The surface that this binder covered was a greasy patch with a charged rim. Helices supplied most of it: a phenylalanine, a leucine and several alanines formed the middle, and arginines, lysines and a few glutamates stood around them. The target was an MmcQ/YjbR family DNA-binding protein from an Alphaproteobacteria bacterium, and the binder was a nanobody. All structures and all changes in binding were computed; none was measured.

Target sequence: MPSPADVRKIALALDGTTEVEHWGRPAFRTKKRIFAVIRPDGLYLHLPPERKEFLFKAAPQTFVKFMWGKTAEVIVQLGRISARELTALIREAWKSAAPSPKPPKKRVSSARNRRAPG

Starting nanobody sequence: QVQLQESGGGLVQAGGSLRLSCAASGTGFSIIIMGWYRQAPGKERELVAGIFGRTNPFYADSVKGRFTISRDNAKNTVYLQMNSLKPEDTAVYYCAVLVVLEGPGPDLKTYWGQGTQVTVSS

Predicted complex (target, then binder):
Amino acid sequence: MPSPADVRKIALALDGTTEVEHWGRPAFRTKKRIFAVIRPDGLYLHLPPERKEFLFKAAPQTFVKFMWGKTAEVIVQLGRISARELTALIREAWKSAAPSPKPPKKRVSSARNRRAPG
Amino acid sequence: QVQLQESGGGLVQAGGSLRLSCAASGTGFSIIIMGWYRQAPGKERELVAGIFGRTNPFYADSVKGRFTISRDNAKNTVYLQMNSLKPEDTAVYYCAVLVVLEGPGPDLKTYWGQGTQVTVSS
Repeated sequence: MPSPADVRKIALALDGTTEVEHWGRPAFRTKKRIFAVIRPDGLYLHLPPERKEFLFKAAPQTFVKFMWGKTAEVIVQLGRISARELTALIREAWKSAAPSPKPPKKRVSSARNRRAPG
Repeated sequence: QVQLQESGGGLVQAGGSLRLSCAASGTGFSIIIMGWYRQAPGKERELVAGIFGRTNPFYADSVKGRFTISRDNAKNTVYLQMNSLKPEDTAVYYCAVLVVLEGPGPDLKTYWGQGTQVTVSS
């Protein structure tokens, strides 16, 4: 059964991920954003809007709706998902926070389709 | 990969019924959620009904009591029984399936059907 320790293990294995404190709670982020927060009421994941709607409407006992102002966010109930489902959910949140392909920084501002040297 | 086969749309008089079906085939995935979206001309796509495991199905308020979603897990098929159809139900209906893909990095992916037209005449 998935646990907060499993969340930490999965998240920290993802490229570019570090653990930080977010309002007194363990959180996982890339340089772009926090994508997961371990909360007393479950696991917050930063997911695309269409994904959130599908999850909390179709499976509200597992994917609990949490209102942040006018924005609906998803709190995942770890006891109601498999480890494989948890891994896939965390990976999707991480992908939204992973660096997208960026234009080359200051190398050539006028060039198109260039990538930063890897 | 997942392939979806939709059927059951068409033209019907107001008050009539239609039954949509969507069969998911292929290998290398586990289904999490099956559902139906619809999109009328000039409107945003909306989730009409959805089903996850053994939980109670979701229905949009506009279709509650008239539409019934059901799932045959052995066939990976979802059905939408649409009764007491109204002209405002006219839309393209899309099957949507959320899966976990098998593989070294299990990924979530949503597959969409090509859509089936439902037209309800007054």

Residues were numbered sequentially along each chain, not by an antibody scheme. In the starting model, the binder's Ile33 (CDR1), Tyr37 and Leu47 (framework), and Ala96 and Leu98 (CDR3) gathered around the target's Phe54. Phe52 and Phe58 in CDR2 covered the target's Ala59, Thr62, Lys57 and Ala58. Further along CDR3, Asp107 formed salt bridges with the target's Arg91 and Lys95, Leu108 lay over Ala88 and Leu89, and Thr110 hydrogen-bonded to Arg51. Each variant below was compared with the parent, meaning the best design up to that point.

The first variant combined methionine 34 to alanine (CDR1), phenylalanine 52 to methionine (CDR2) and glycine 103 to aspartate (CDR3). Seemingly, its predicted affinity for the target was higher than the parent's, and it became the new parent. Phe52 had rested on the target's Ala59 and Thr62; Met52 kept both and added Phe63, Ile81 and Glu85. Residues 34 and 103 made no steady target contact after the change. The flexible, greasy methionine may have suited this patch, but the three mutations were not separated.

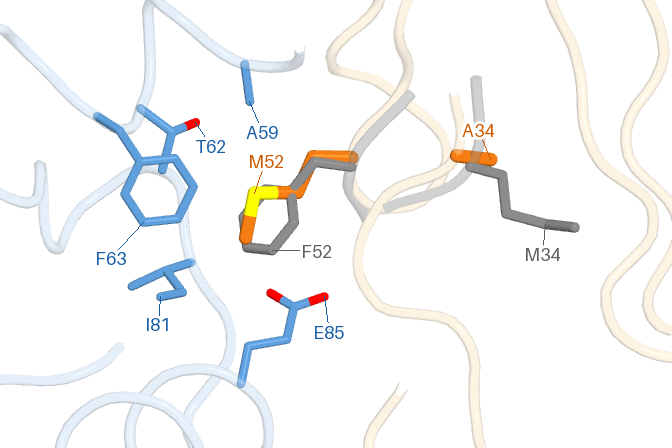
Methionine 34 to alanine and phenylalanine 52 to methionine, with the old side chains in gray, the new ones in orange and the target's Ala59, Thr62, Phe63, Ile81 and Glu85 in blue. Throughout, dashed lines are the polar contacts of just the one model drawn; the description keeps to bonds found in a majority of the models.

Next came lysine 109 to glutamate, late in CDR3. The variant showed reduced predicted binding to the target, so the parent stayed. Lys109 had only grazed the target's Arg51, whereas Glu109 formed a salt bridge with Lys95, and the binder's Asp107 gained one with Arg91. However, the whole pose shifted: Leu47 left Ala58, Thr110 left Phe54, and the backbone of Leu108 lost its hydrogen bond to Arg51. The new charge pairs probably did not repay those losses.

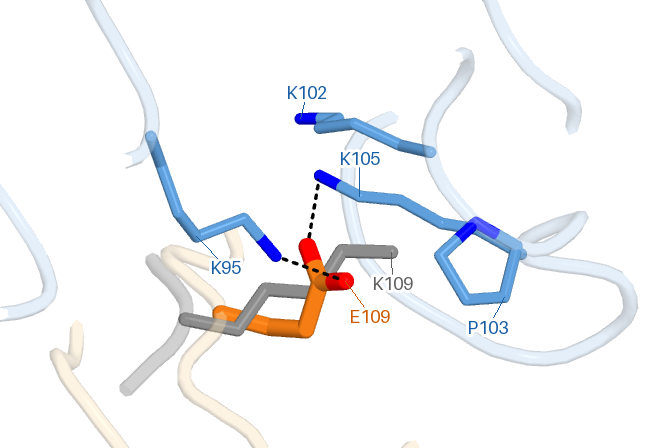
Lysine 109 to glutamate, shown with the target's Lys95, Lys102, Pro103 and Lys105.

Another variant paired glycine 53 to tyrosine (CDR2) with threonine 110 to valine (CDR3). For this mutant, target binding was predicted to be diminished, and the parent was kept. Tyr53 made no more than the slight contact with the target's Glu85 that Gly53 had made. Val110 still lay against Phe54, but it could not replace threonine's hydrogen bond to Arg51, and Leu47 also lost Ala58. The missing polar contact may have contributed, though the pair was never split.

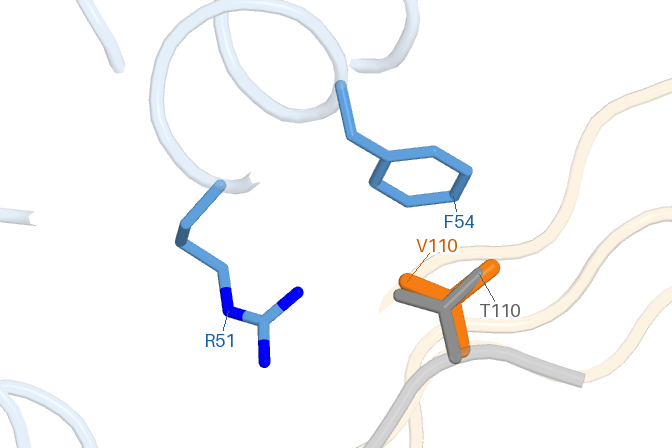
Threonine 110 to valine, shown with the target's Arg51 and Phe54.

Leucine 98 to phenylalanine changed the middle of CDR3. The predicted binding call against the target was a large loss, and the mutation was dropped. Leu98 had touched both Arg51 and Phe54 of the target; Phe98 kept only Arg51. Nearby, Met52 lost Ile81, and Leu108 lost Leu89 and its backbone hydrogen bond to Arg51. The bulkier ring probably fitted this spot poorly.

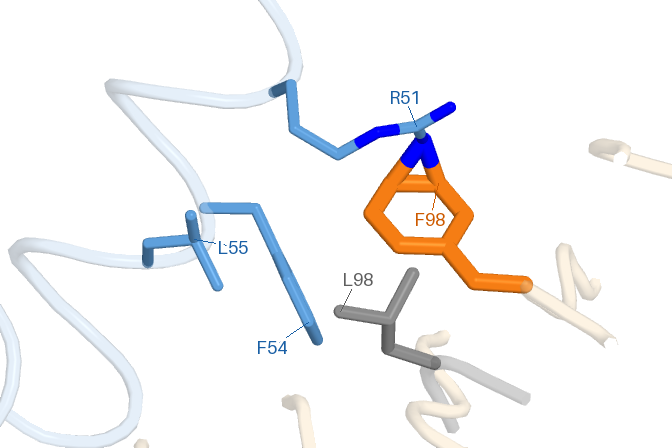
Leucine 98 to phenylalanine, shown with the target's Arg51, Phe54 and Leu55.

Valine 97 to glycine, one position earlier in the same loop: a worse binder, by prediction, and the parent stood. Both Val97 and Gly97 made only marginal contact with the target's Phe54, and no other contact changed. The contacts therefore did not explain the loss.

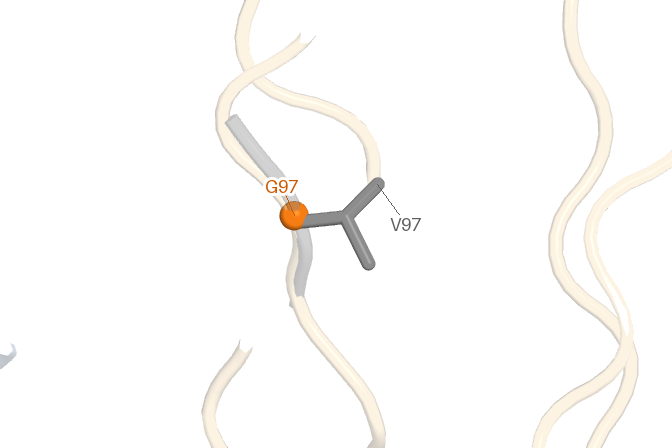
Valine 97 to glycine, where no target residue lay close enough to be drawn.

Isoleucine 33 to valine trimmed a greasy CDR1 side chain. Benchmarked against the parent, the variant ranked about equally for predicted binding, and it was not carried forward. Ile33 had lain on the target's Phe54 and Phe63; Val33 kept Phe54 and exchanged Phe63 for Ala58 and Ala59. Tyr37 also regained Phe54, and Asp107 gained a salt bridge with Arg91. The shorter side chain was still greasy, which may be why little changed.

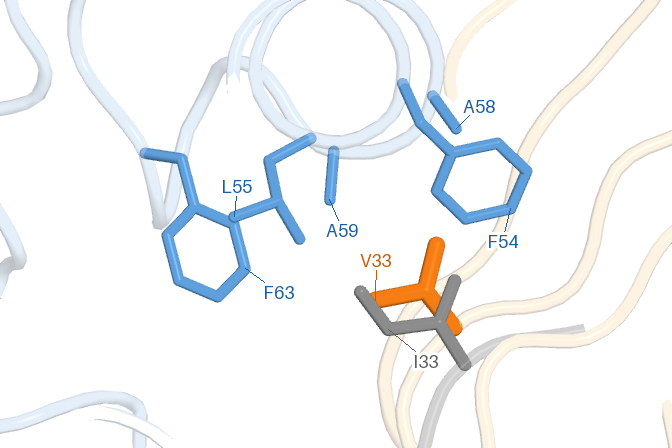
Isoleucine 33 to valine, shown with the target's Phe54, Leu55, Ala58, Ala59 and Phe63.

Proline 106 to glutamine and leucine 108 to asparagine were then made together in CDR3. Seemingly, the variant's predicted affinity for the target was lower than the parent's, so neither was kept. Pro106 had lain against Arg91, while Gln106 made only a glancing contact with Lys95. Leu108 had covered Ala88, Leu89 and Glu92, with a backbone hydrogen bond to Arg51. Asn108 instead used its side chain to hydrogen-bond to Glu92 and to the backbone of Ala88. Giving up greasy contact for polar contact may have been a poor trade, though the share of each mutation was unknown.

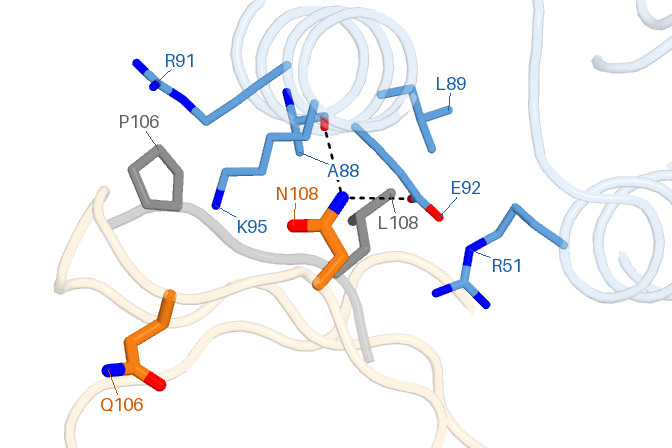
Proline 106 to glutamine and leucine 108 to asparagine, shown with the target's Arg51, Ala88, Leu89, Arg91, Glu92 and Lys95.

Leucine 98 was changed again, this time to tryptophan, along with glutamate 102 to tyrosine. The variant showed strongly reduced predicted binding to the target, and the parent remained. Trp98 reached Arg51, Leu89 and Glu92 but, like Phe98, lost Phe54. Glu102 had formed a salt bridge with the target's Arg84; Tyr102, which carries no charge, had no steady target contact. Either change could have hurt, and this variant could not apportion the loss.

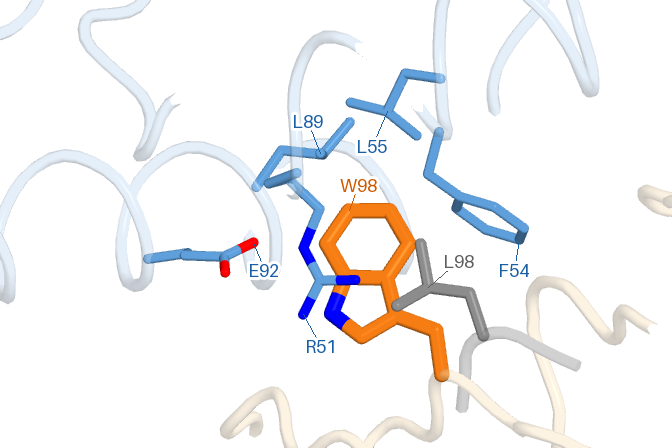
Leucine 98 to tryptophan, shown with the target's Arg51, Phe54, Leu55, Leu89 and Glu92.

Alanine 96 to aspartate and valine 97 to threonine altered the start of CDR3. For this mutant, target binding was predicted to be diminished, and the parent was retained. Ala96 had lightly touched the target's Phe54; Asp96 formed a salt bridge with Arg51 instead, and Thr97 made only slight contact there. The pose moved, with Ile33 leaving Phe63, Met52 leaving Ala59, and Leu47 trading Ala58 for Glu53 and Phe54. A charge beside greasy Phe54 may have been unfavorable despite its new partner.

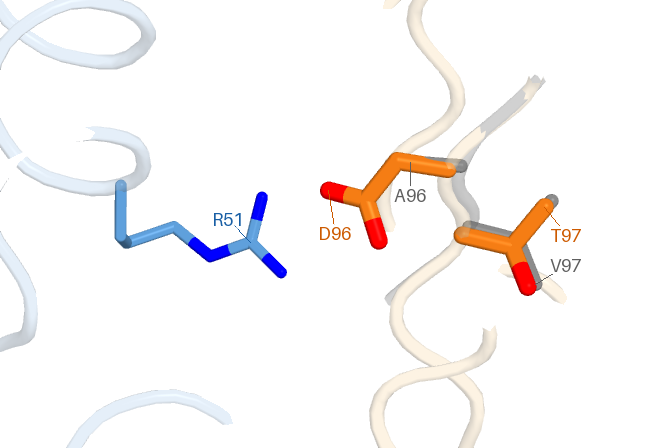
Alanine 96 to aspartate and valine 97 to threonine, shown with the target's Arg51.

Isoleucine 32 to histidine (CDR1) was combined with proline 106 to glutamine (CDR3). The predicted binding call against the target was a large loss, and the parent stayed. Ile32 had lain on the target's Glu85 and Pro106 on Arg91, but the variant could not be placed reliably, so its new contacts could not be read. Proline 106 to glutamine had also been present in an earlier losing pair, but always with a partner, so the blame could not be assigned.

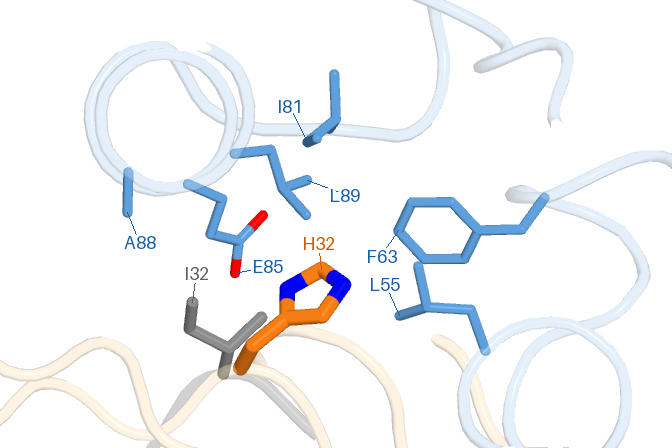
Isoleucine 32 to histidine, shown with the target's Leu55, Phe63, Ile81, Glu85, Ala88 and Leu89.

Isoleucine 51 to threonine, methionine 52 to isoleucine and valine 97 to isoleucine: together a much worse binder, by prediction, and none was carried forward. Met52 had touched five target residues; Ile52 kept Phe63 and Glu85 but lost Ala59, Thr62 and Ile81. Residues 51 and 97 had little contact before or after. Elsewhere, Phe58 lost Pro60 and Val100 lost Ala88. The shorter reach of isoleucine 52 may have mattered, but three mutations were in play.

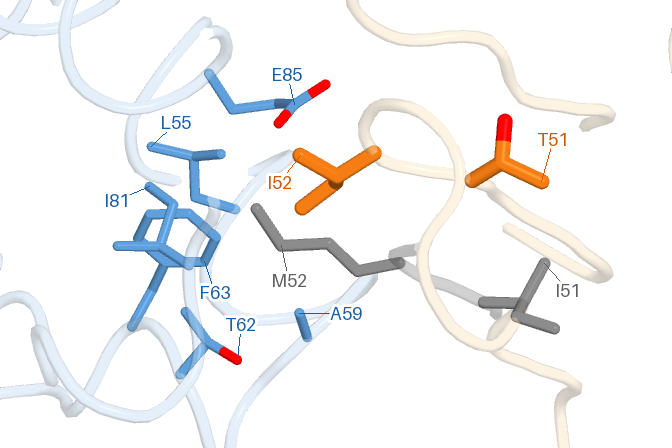
Isoleucine 51 to threonine and methionine 52 to isoleucine, shown with the target's Leu55, Ala59, Thr62, Phe63, Ile81 and Glu85.

Another triple variant carried glycine 50 to lysine (CDR2), leucine 98 to valine and lysine 109 to histidine (both CDR3). Benchmarked against the parent, it ranked far lower for predicted binding and was set aside. Gly50 had sat at the margin of the target's Ala58, Leu98 on Arg51 and Phe54, and Lys109 beside Arg51. No dependable placement emerged for the variant, so it could not show which change was responsible.

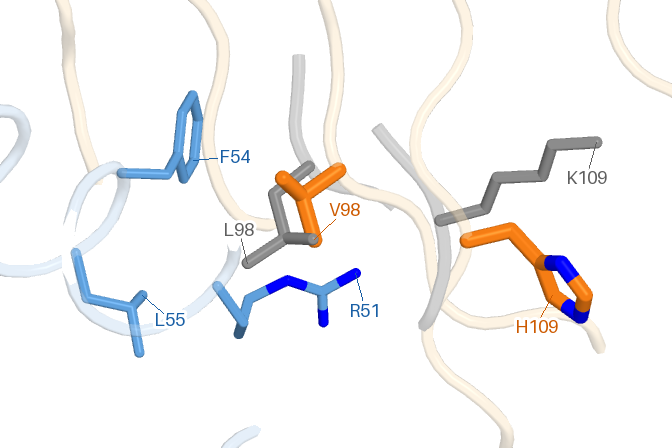
Leucine 98 to valine and lysine 109 to histidine, shown with the target's Arg51, Phe54 and Leu55.

Glycine 50 to lysine was then tested alone. Seemingly, the variant's predicted affinity for the target was much lower than the parent's, and the parent was kept. Once more, the complex had no trustworthy arrangement. This mutation was therefore enough by itself to cause a large predicted loss. A long, charged side chain probably had no room where glycine had sat close to the target's Ala58.

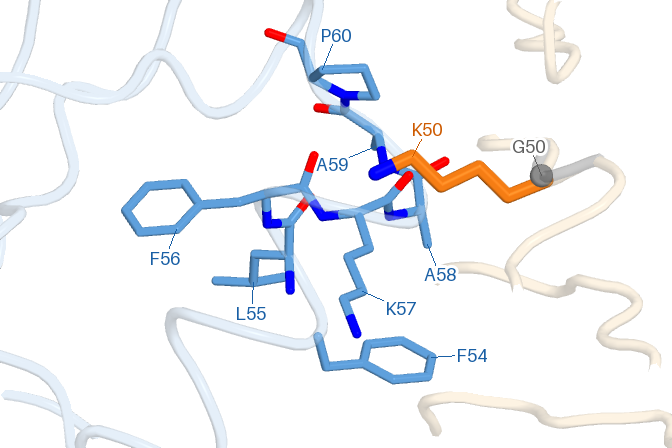
Glycine 50 to lysine, shown with the target's Phe54, Leu55, Phe56, Lys57, Ala58, Ala59 and Pro60.

Two CDR2 changes followed: methionine 52 to arginine and phenylalanine 58 to tyrosine. The variant showed improved predicted binding to the target and became the new parent. Arg52 still covered Ala59 and Thr62, and its side chain added hydrogen bonds to Thr62 and the backbone of Arg80, plus a salt bridge with Glu85. Residue 58 moved from Pro60 to Lys57. The pose shifted, bringing Ile32 to Phe63 and Tyr37 to Phe54, at the cost of Leu47's contact with Ala58 and Leu108's backbone hydrogen bond to Arg51. Arginine's positive charge plausibly suited Glu85, though tyrosine 58 may have shared in the gain.

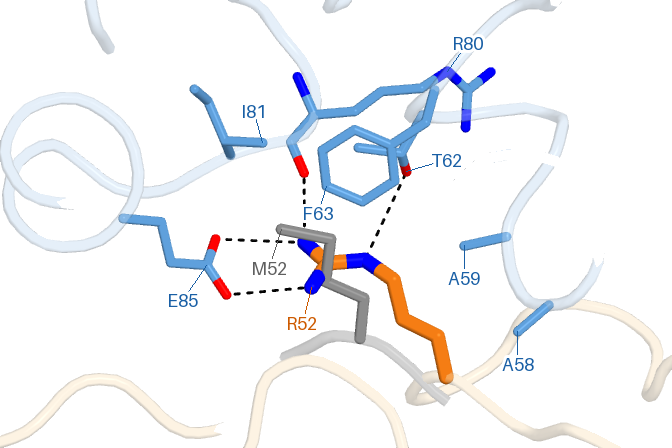
Methionine 52 to arginine, shown with the target's Ala58, Ala59, Thr62, Phe63, Arg80, Ile81 and Glu85.

Alanine 34 to methionine restored the starting residue in CDR1. For this mutant, target binding was predicted to be enhanced, and it became the parent. Both side chains only skirted the target's Phe54. Ile33 gained Ala59, while Glu102 lost some packing against Arg84. These small shifts hardly explained the gain.

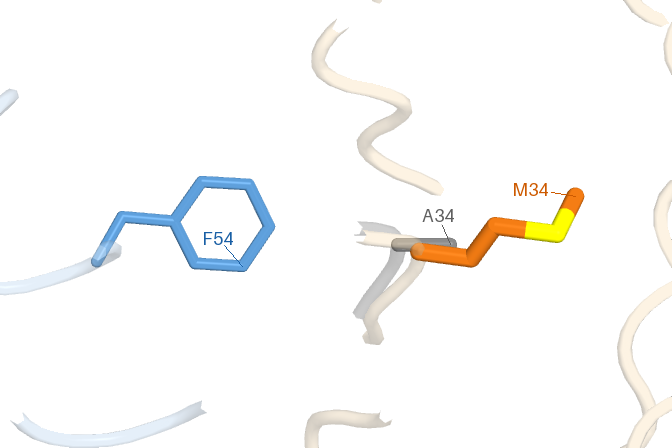
Alanine 34 to methionine, shown with the target's Phe54.

Threonine 110 to aspartate revisited the end of CDR3. The predicted binding call against the target was a large loss, and the parent was unchanged. Thr110 had hydrogen-bonded to Arg51, and Asp110 formed a salt bridge with the same residue. Yet Ile32 lost Phe63 and Ala96 lost Phe54. Those lost greasy contacts may have outweighed the new charge pair, although the size of the drop remained partly unexplained.

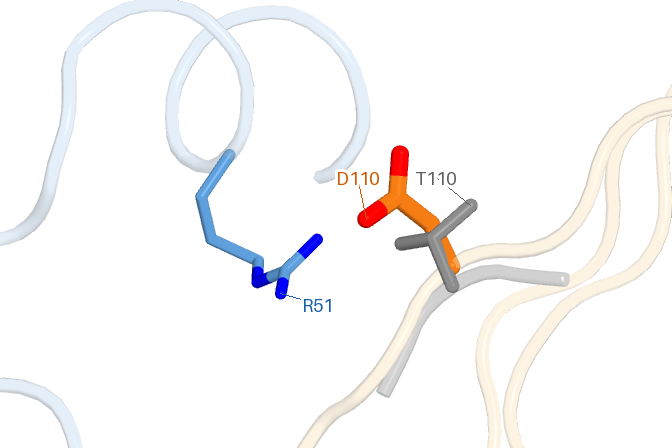
Threonine 110 to aspartate, shown with the target's Arg51.

Isoleucine 33 to valine returned alongside tyrosine 58 to phenylalanine: a much worse binder, by prediction, and neither was adopted. Ile33 had lain on the target's Phe54, Leu55, Ala58 and Ala59, and Tyr58 on Lys57. The variant could not be positioned reliably. Valine 33 alone had been nearly neutral in an earlier parent, but that did not prove tyrosine 58 essential, because the surroundings had changed.

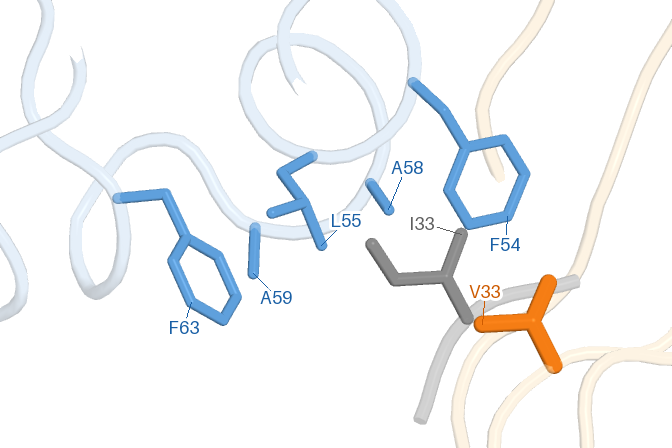
Isoleucine 33 to valine, shown with the target's Phe54, Leu55, Ala58, Ala59 and Phe63.

The overall best was therefore the variant that restored Met34. It differed from the starting nanobody by phenylalanine 52 to arginine, phenylalanine 58 to tyrosine and glycine 103 to aspartate. It was predicted to bind far better than the start, with a confidently modelled interface.

Final nanobody sequence: QVQLQESGGGLVQAGGSLRLSCAASGTGFSIIIMGWYRQAPGKERELVAGIRGRTNPYYADSVKGRFTISRDNAKNTVYLQMNSLKPEDTAVYYCAVLVVLEDPGPDLKTYWGQGTQVTVSS

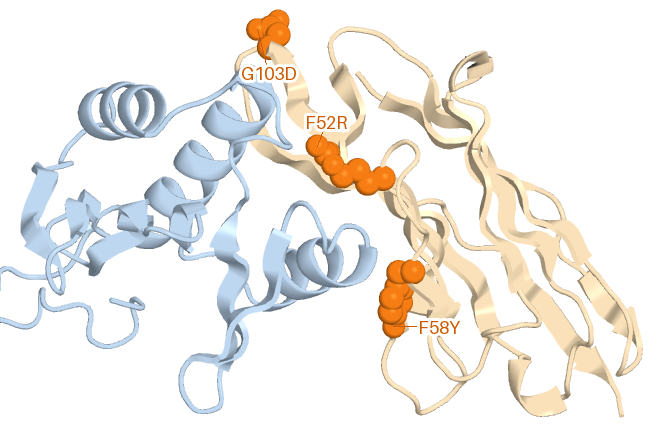
The whole final complex, with the target in pale blue, the binder in pale orange and the side chains that differ from the start as orange spheres.

What did this target want from a binder? Around its Phe54, Leu55 and Ala58, the predictions favored a greasy cluster: Ile33, Tyr37, Leu47, Ala96 and Leu98. Leucine was the best residue tried at 98; phenylalanine and tryptophan both lost Phe54 in losing variants, while valine was tried only alongside the damaging lysine 50. Valine at 33 was tolerated once on its own but failed in a later pair.

At 52, the predictions favored a long side chain that could cover Ala59 and Thr62. Arginine, which also paired with Glu85, belonged to a winning pair, and isoleucine to a losing triple. Tyrosine 58 came with arginine 52, so its own value stayed open.

In CDR3, acidic Glu102 and Asp107 suited the target's Arg84, Arg91 and Lys95, and greasy Leu108 suited Ala88 and Leu89. Threonine at 110 outranked valine, tested in a pair, and aspartate, tested alone. Methionine was favored at 34 in the later parent, for reasons the contacts did not show.

The clearest thing to avoid was bulk at position 50, where glycine was needed. The other caution concerned charge: a new salt bridge was no guarantee of better predicted binding. Glutamate 109 and aspartate 110 each gained one and still lost, as did the pair containing aspartate 96. The predictions favored adding charge where the greasy contacts around it survived.